# Designing a minibinder against an aminoglycoside phosphotransferase domain

A site built largely from short strands and loops poses a double problem: its backbone groups need hydrogen-bond partners, while its nonpolar side chains need cover that spares the charges among them. The target here is an aminoglycoside phosphotransferase domain-containing protein from Pseudonocardiaceae, and the binder has 68 residues. Every structure and binding outcome below is a prediction, with no measured affinity behind it.

Target sequence: MRAALSTLLDGIPCSATPELRTSTDLPESWWQELRTSLTALAATERTHLRQADLTRRLAVFFGDRPGDTTIGQWSAAHTDLHWANLLRSDTTPHCVLLDWEGWGRAPAGYDAACLYAHSLLAPATAAQVATALGAQLHARDGLLAQLYVTTRLLMRVDQGDYPDMVIPLHRNAERALDLLAVTRR

Starting binder: MELEIKDPTPEEVVEILEKHGVVLLSSDPFSDEEFLKELFERLKGSRFLQAFYVEDGIPTFFIQKKEN

Predicted complex (target, then binder):
Amino acid sequence: MRAALSTLLDGIPCSATPELRTSTDLPESWWQELRTSLTALAATERTHLRQADLTRRLAVFFGDRPGDTTIGQWSAAHTDLHWANLLRSDTTPHCVLLDWEGWGRAPAGYDAACLYAHSLLAPATAAQVATALGAQLHARDGLLAQLYVTTRLLMRVDQGDYPDMVIPLHRNAERALDLLAVTRR
Amino acid sequence: MELEIKDPTPEEVVEILEKHGVVLLSSDPFSDEEFLKELFERLKGSRFLQAFYVEDGIPTFFIQKKEN
């Protein structure tokens, strides 16, 4: 590892709030860099989320509806990915991910689930997230991650965060439950 | 200005940050969990942000002073 001086980062957060309230148009190169950064994370034994905690939380919110909540694939994740933690720039194509204090092992697709949930007020950009990160987002582990992330945000709504997101978050949970039921056969 | 330290300690990284307001880590720091654990503990409650991206296939990690 080498430490060196550098110039300051150029760019601004994609949103002042974690939730995206107005759709934004980001170039394909920005989305490609996001995917590259999320897949470049080294494996870690640092735990962000334990299977037992995920299973307990989903049972509290959804009862038996999720079915088997065992995660098949765990991977390193940012774990707090939202639009205030992502930079954009008019002069560079860089997608820069901020605020790594929560990083650790989480279900595969956890970061995709976080970003998708934070996009629910901006349907055009939510569709772009689903296109850019859809393989993990719509796999079984990603659907379980979406349910878990939805519960995280709903608990923050009770604390005054994420105004206007109660209905979109419940709708997102119902969509994920329906998709899980189809994947179970 | 060329300041470069091989295999810095978390303390050395913090010293650079306090003095210059920015540091670039050019190897993947996420592969060294004890380094990051100690670094984040020293930055706890800090006015610094941590930024990550991949440039030309090289994982790049920044720490810089937040705007107040």

In the starting model, binder strands 1 and 2 pair with the target's N-terminal segment, strand 3 runs along target L97 to D99, and helix 2 faces target W100 and W103. Mutations always refer to the binder. Each mutant is compared with the parent, the best design up to that point.

## 1. F40D + V54I

F40D + V54I is predicted to weaken binding. In the parent, F40 of helix 2 lies against target W100, E101 and W103, and V54 of strand 3 meets target T36. The mutant cannot be placed reliably, so its contacts are unknown. Aspartate plausibly suits neither the tryptophans nor the acidic E101, though the larger isoleucine may also contribute.

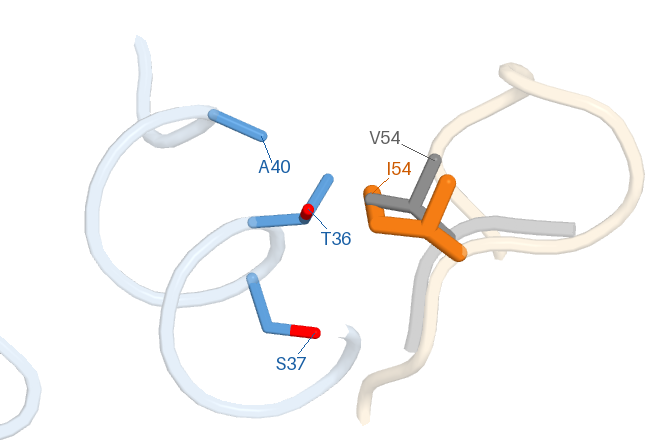
V54I is shown near target T36, S37 and A40, with the old side chain gray, the new one orange and target residues blue. Each close-up shows one of several predicted models, with close polar atoms joined by dashes; only those that persist from model to model count as bonds in the text.

## 2. F35V + L36N

This pair comes out far behind in the prediction. Both positions lie in helix 2, where F35 covers target M1 and L36 touches target W103. No dependable complex emerges. Valine has less reach, asparagine is polar, and neither favors a helix, so lost nonpolar contact and a less stable helix are both possible causes.

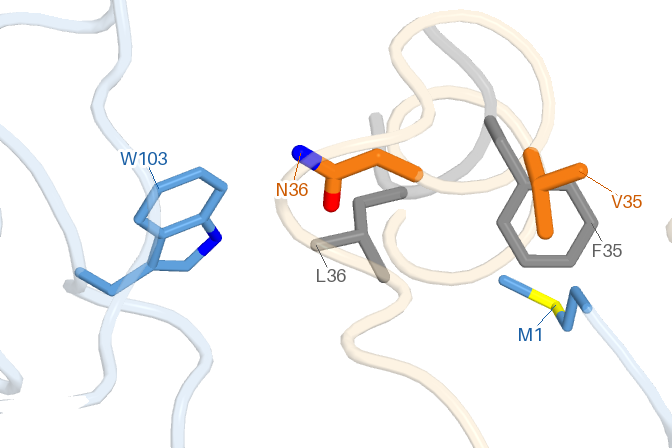
F35V + L36N is shown with target M1 and W103.

## 3. E4K + K6R

E4K + K6R is predicted to be neutral. On strand 1, E4 forms a salt bridge with target R2, whereas K4 only grazes target A3 and A4. R6 puts a positive charge near R2, which K6 hardly reaches. Both changes look electrostatically unfavorable, and the contacts do not explain why they are tolerated. The parent stays.

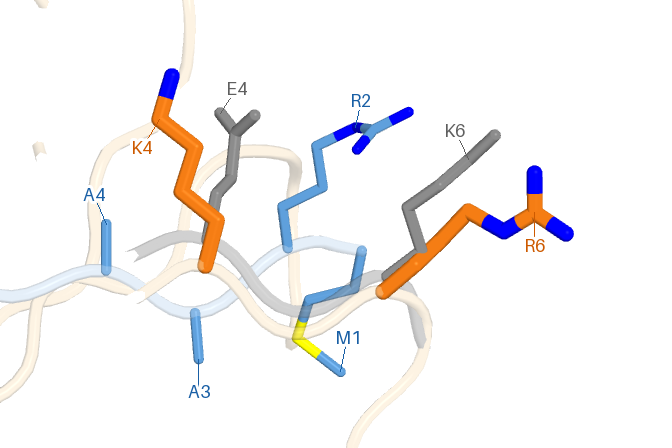
E4K + K6R is shown with target M1, R2, A3 and A4.

## 4. L3I + K6E

L3I + K6E is predicted to strengthen binding. In the loop before strand 1, I3 keeps the backbone hydrogen bond and side-chain contact that L3 makes with target L5. E6 replaces a marginal lysine contact with a salt bridge to target R2, and binder F62 gains contact with target T7. Charge pairing is an appealing explanation, but its share cannot be separated from that of L3I. Both mutations are carried forward.

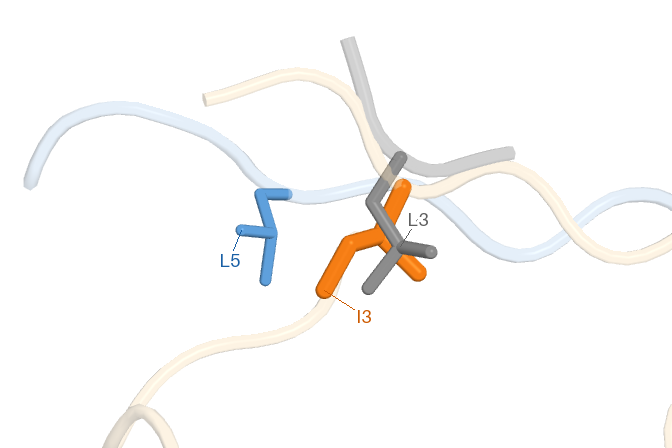
L3I is shown beside target L5.

## 5. V23L + F52A + F62Y

This triple mutant is predicted to be strongly deleterious. V23 of strand 2 rests on target A3, and F62 of strand 4 lies along target S6 to L9. F52 of strand 3 touches target S37, L41 and W100 while its backbone bonds to target L97. The mutant's placement is uncertain. Removing the F52 ring probably leaves a hollow, although the added bulk at 23 and 62 could also matter.

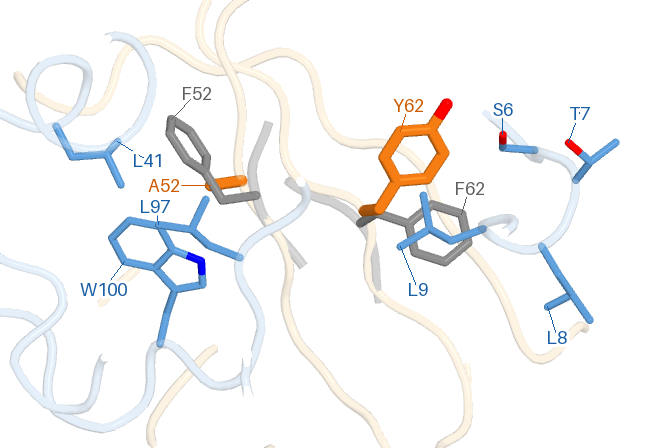
F52A and F62Y are shown with target S6, T7, L8, L9, L41, L97 and W100.

## 6. L36F + F40D

With L36F + F40D, predicted binding weakens sharply. The parent's L36 and F40 share target W103, with F40 also reaching target W100 and E101. The mutant yields no trustworthy arrangement. F40D has now lost with two different partners, which suggests that a carboxylate is unwelcome here without clearing the bulkier F36.

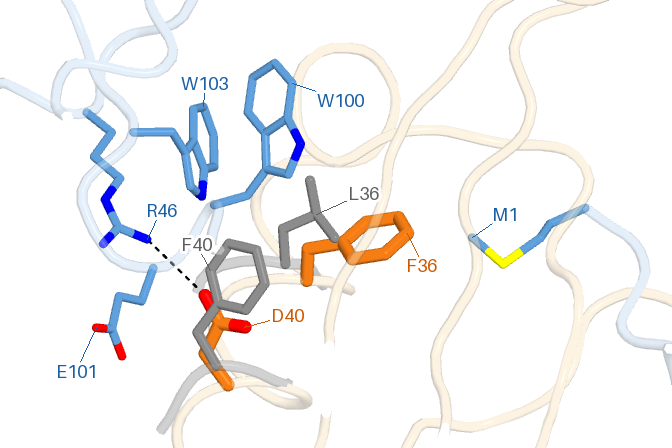
L36F + F40D is shown with target M1, R46, W100, E101 and W103.

## 7. E33M + L49P

E33M + L49P falls far behind the parent in the prediction. E33 of helix 2 hydrogen-bonds to target T44 and the backbone of target E45 and R46, while L49 of strand 3 contacts target L98. The mutant has no well-defined binding mode. Methionine cannot replace the carboxylate's hydrogen bonds, and proline may distort the strand, so either could be responsible.

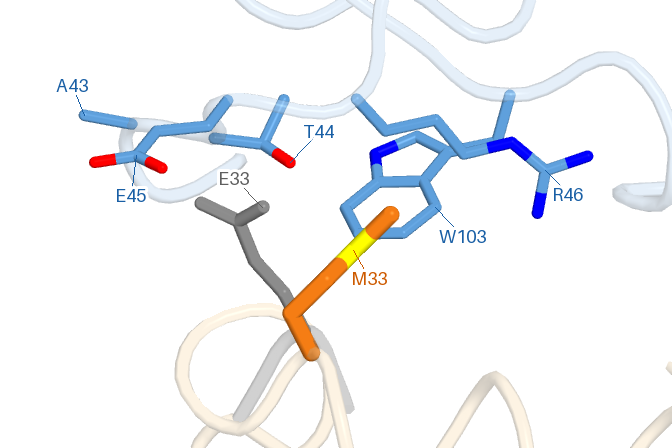
E33M is shown with target A43, T44, E45, R46 and W103.

## 8. V23Y + Q50V

The prediction puts V23Y + Q50V behind. V23 meets the small target A3, and Q50 of strand 3 pairs with the backbone of target D99 and also hydrogen-bonds to that of target W100. With the mutant's position unresolved, the reasons are inferred: tyrosine may crowd A3, and valine has no polar side chain to offer W100.

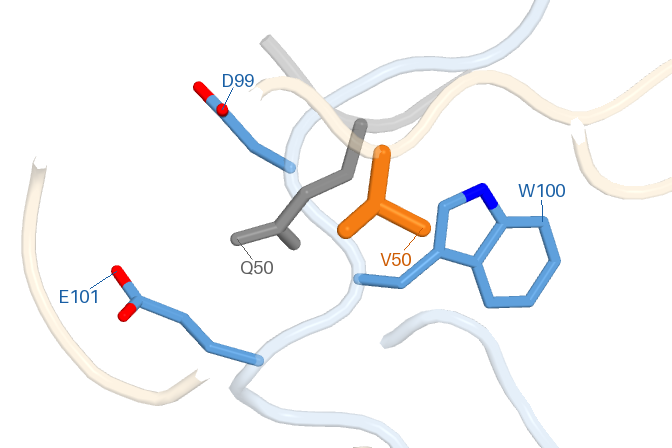
Q50V is shown with target D99, W100 and E101.

## 9. L25I + F52L

Although conservative, L25I + F52L is predicted to be deleterious. On strand 2, I25 retains target M1 but loses target A3. L52 keeps the backbone bond to target L97 and the contact with target W100, but no longer reaches target S37 or L41.

Elsewhere, binder P8 and V54 pick up target M1 and S37, respectively, while binder F40 and Y53 lose target W103 and P93. Side-chain shape and reach seem to matter beyond hydrophobicity alone.

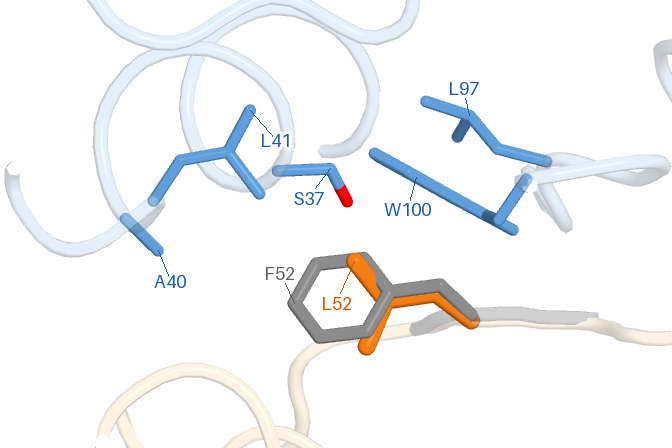
F52L is shown with target S37, A40, L41, L97 and W100.

## 10. P29F + Q64I

P29F + Q64I is predicted to weaken binding substantially. P29, in the loop after strand 2, only brushes target M1, and Q64 of strand 4 lies against target L8. The model cannot settle on a complex. These modest contacts explain little, but proline may shape its loop, and isoleucine lacks the amide that can bond to the backbone of target L9, as in the starting design.

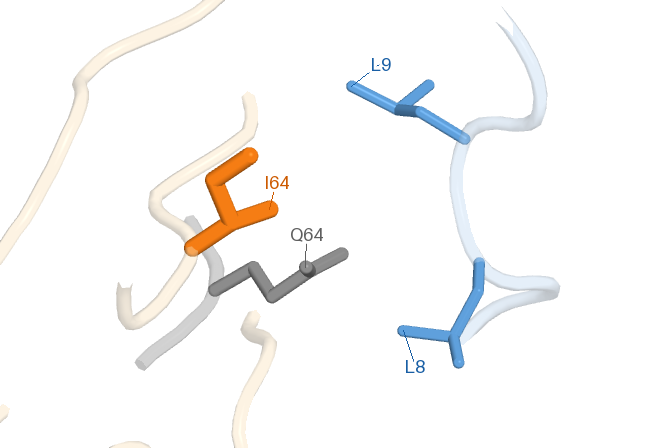
Q64I is shown with target L8 and L9.

## 11. I3M + F30R

This mutant comes out behind in the prediction. I3 sits against target L5, and F30, in the loop before helix 2, nestles among target L41, W100 and W103. The new contacts cannot be assigned reliably. Arginine can stack on tryptophan, but burying its charge in this nonpolar cluster is probably costly. The flexible M3 may also play a part.

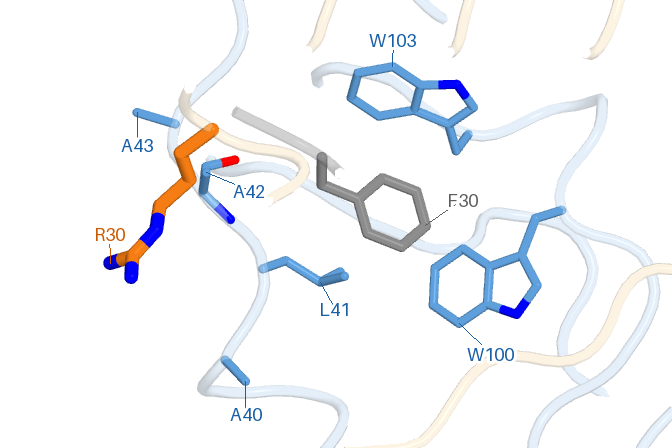
F30R is shown with target A40, L41, A42, A43, W100 and W103, with the mutant laid onto the parent's pose.

## 12. M1P + F40L

M1P + F40L is predicted to be beneficial. Binder M1 touches target L5, whereas P1 has no persistent partner. L40 keeps target W103 but gives up the contacts of F40 with target W100 and E101. These losses do not explain the gain, and neither mutation can be credited alone. Together with the F40D mutants, the result suggests that position 40 prefers a nonpolar group but needs no ring. This mutant becomes the parent.

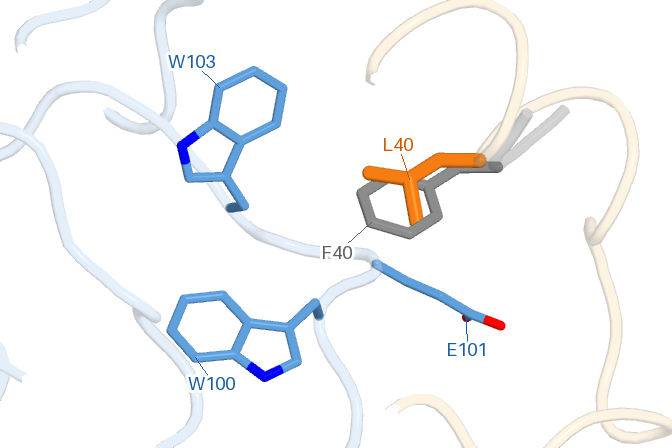
F40L is shown with target W100, E101 and W103.

## 13. K37D + F61L

K37D + F61L is predicted to be strongly deleterious. In helix 2, K37 leans on target W103, while D37 forms a salt bridge with target R46. On strand 4, F61 contacts target W100, which L61 scarcely reaches.

Binder L24, L25 and Y53 also lose target S6, M1 and P93, respectively, although binder P8 gains target M1 and Q64 bonds to the backbone of target L9. The new salt bridge apparently cannot offset the looser packing.

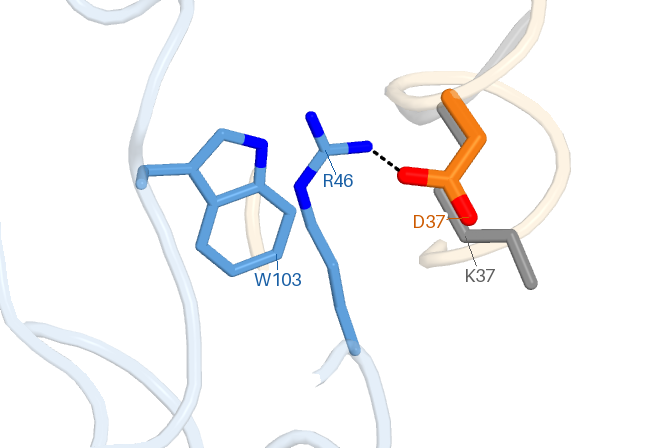
K37D is shown with target R46 and W103.

## 14. P29L + L49N + F52A

These mutations leave the design far behind in the prediction. In the parent, P29 contacts target M1, L49 meets target L98, and F52 spans target S37, A40, L41 and W100. No reliable placement is found. F52A is again a suspect, since every replacement of that ring accompanies a loss, but a loosened loop at 29 or a short polar group at 49 could add to the cost.

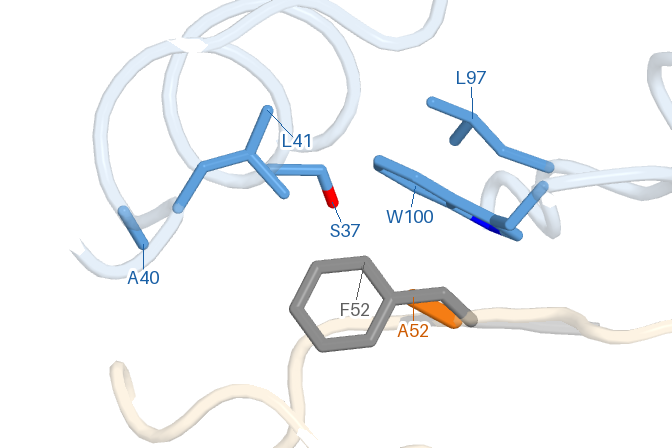
F52A is shown with target S37, A40, L41, L97 and W100.

## 15. D28N + L49Q + F62I

D28N + L49Q + F62I comes out ahead in the prediction. In the loop after strand 2, D28 hardly touches target A40, but N28 hydrogen-bonds to its backbone, and an amide can donate a hydrogen bond where a carboxylate cannot. Q49 preserves the contact with target L98. I62 touches only target L9, where F62 spans target S6 to L9.

Binder S26 and Q64 gain hydrogen bonds to the backbone of target R2 and L9, respectively, while F52 loses target L41. The added polar contacts may outweigh the reduced packing. All three mutations are kept.

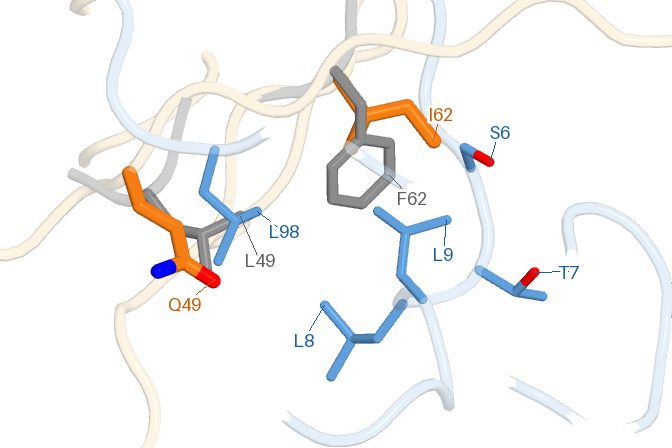
L49Q and F62I are shown with target S6, T7, L8, L9 and L98.

## 16. L24K + L36M + K37D

L24K + L36M + K37D leaves predicted binding essentially unchanged. On strand 2, K24 keeps the backbone bond to target A4 and the contact with target S6, and M36 still meets target W103. D37 forms a salt bridge with target R46, which K37 only skims here, and binder E33 gains target E45.

The parent stays. Because K37D is tolerated in this setting, F61L is the likelier cause of the loss in mutant 13, though the backgrounds differ.

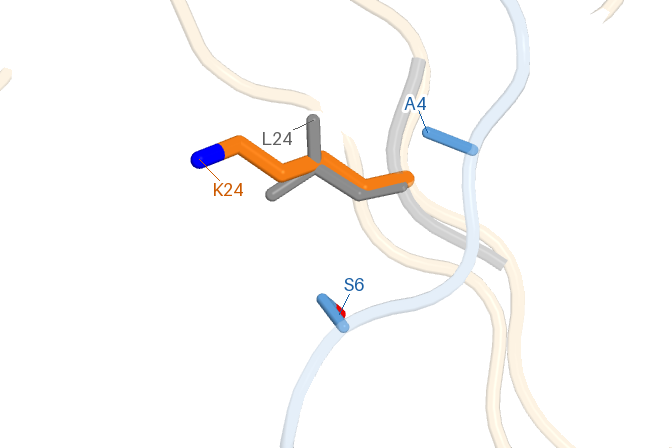
L24K is shown with target A4 and S6.

## What the predictions favor

Mutant 15 is the best design overall. It carries M1P + L3I + K6E + D28N + F40L + L49Q + F62I and comes out far ahead of the start in the prediction, with a confidently modelled interface.

Final binder: PEIEIEDPTPEEVVEILEKHGVVLLSSNPFSDEEFLKELLERLKGSRFQQAFYVEDGIPTFIIQKKEN

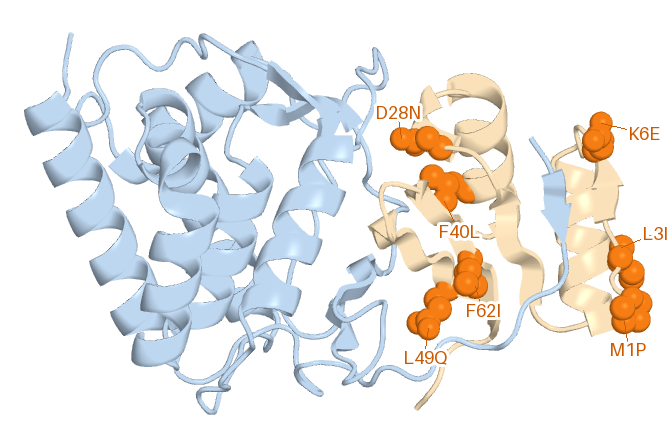
The final complex is shown with the target pale blue, the binder pale orange and side chains that differ from the start as orange spheres.

The predictions favor a binder that pairs its backbone with both target M1 to L5 and target L97 to D99. Around target W100 and W103, they favor phenylalanine at binder positions 30, 52 and 61, with aliphatic side chains at 36 and 40. Binder V23, L25 and F35 supply nonpolar cover for target M1 and A3.

Binder E33, N28, Q50 and Q64 offer polar groups to the target's loops, and E6 complements target R2, although added salt bridges do not reliably improve the predicted outcome. Position 49 accepts leucine or glutamine, and position 24 appears tolerant.

The changes to avoid are charge at 30 or 40, smaller side chains at 35, 52 or 61, extra bulk at 23, proline in strand 3, and replacement of P29 or E33. Since every mutant combines mutations, these preferences remain inferences, best supported where they recur, as at positions 40 and 52.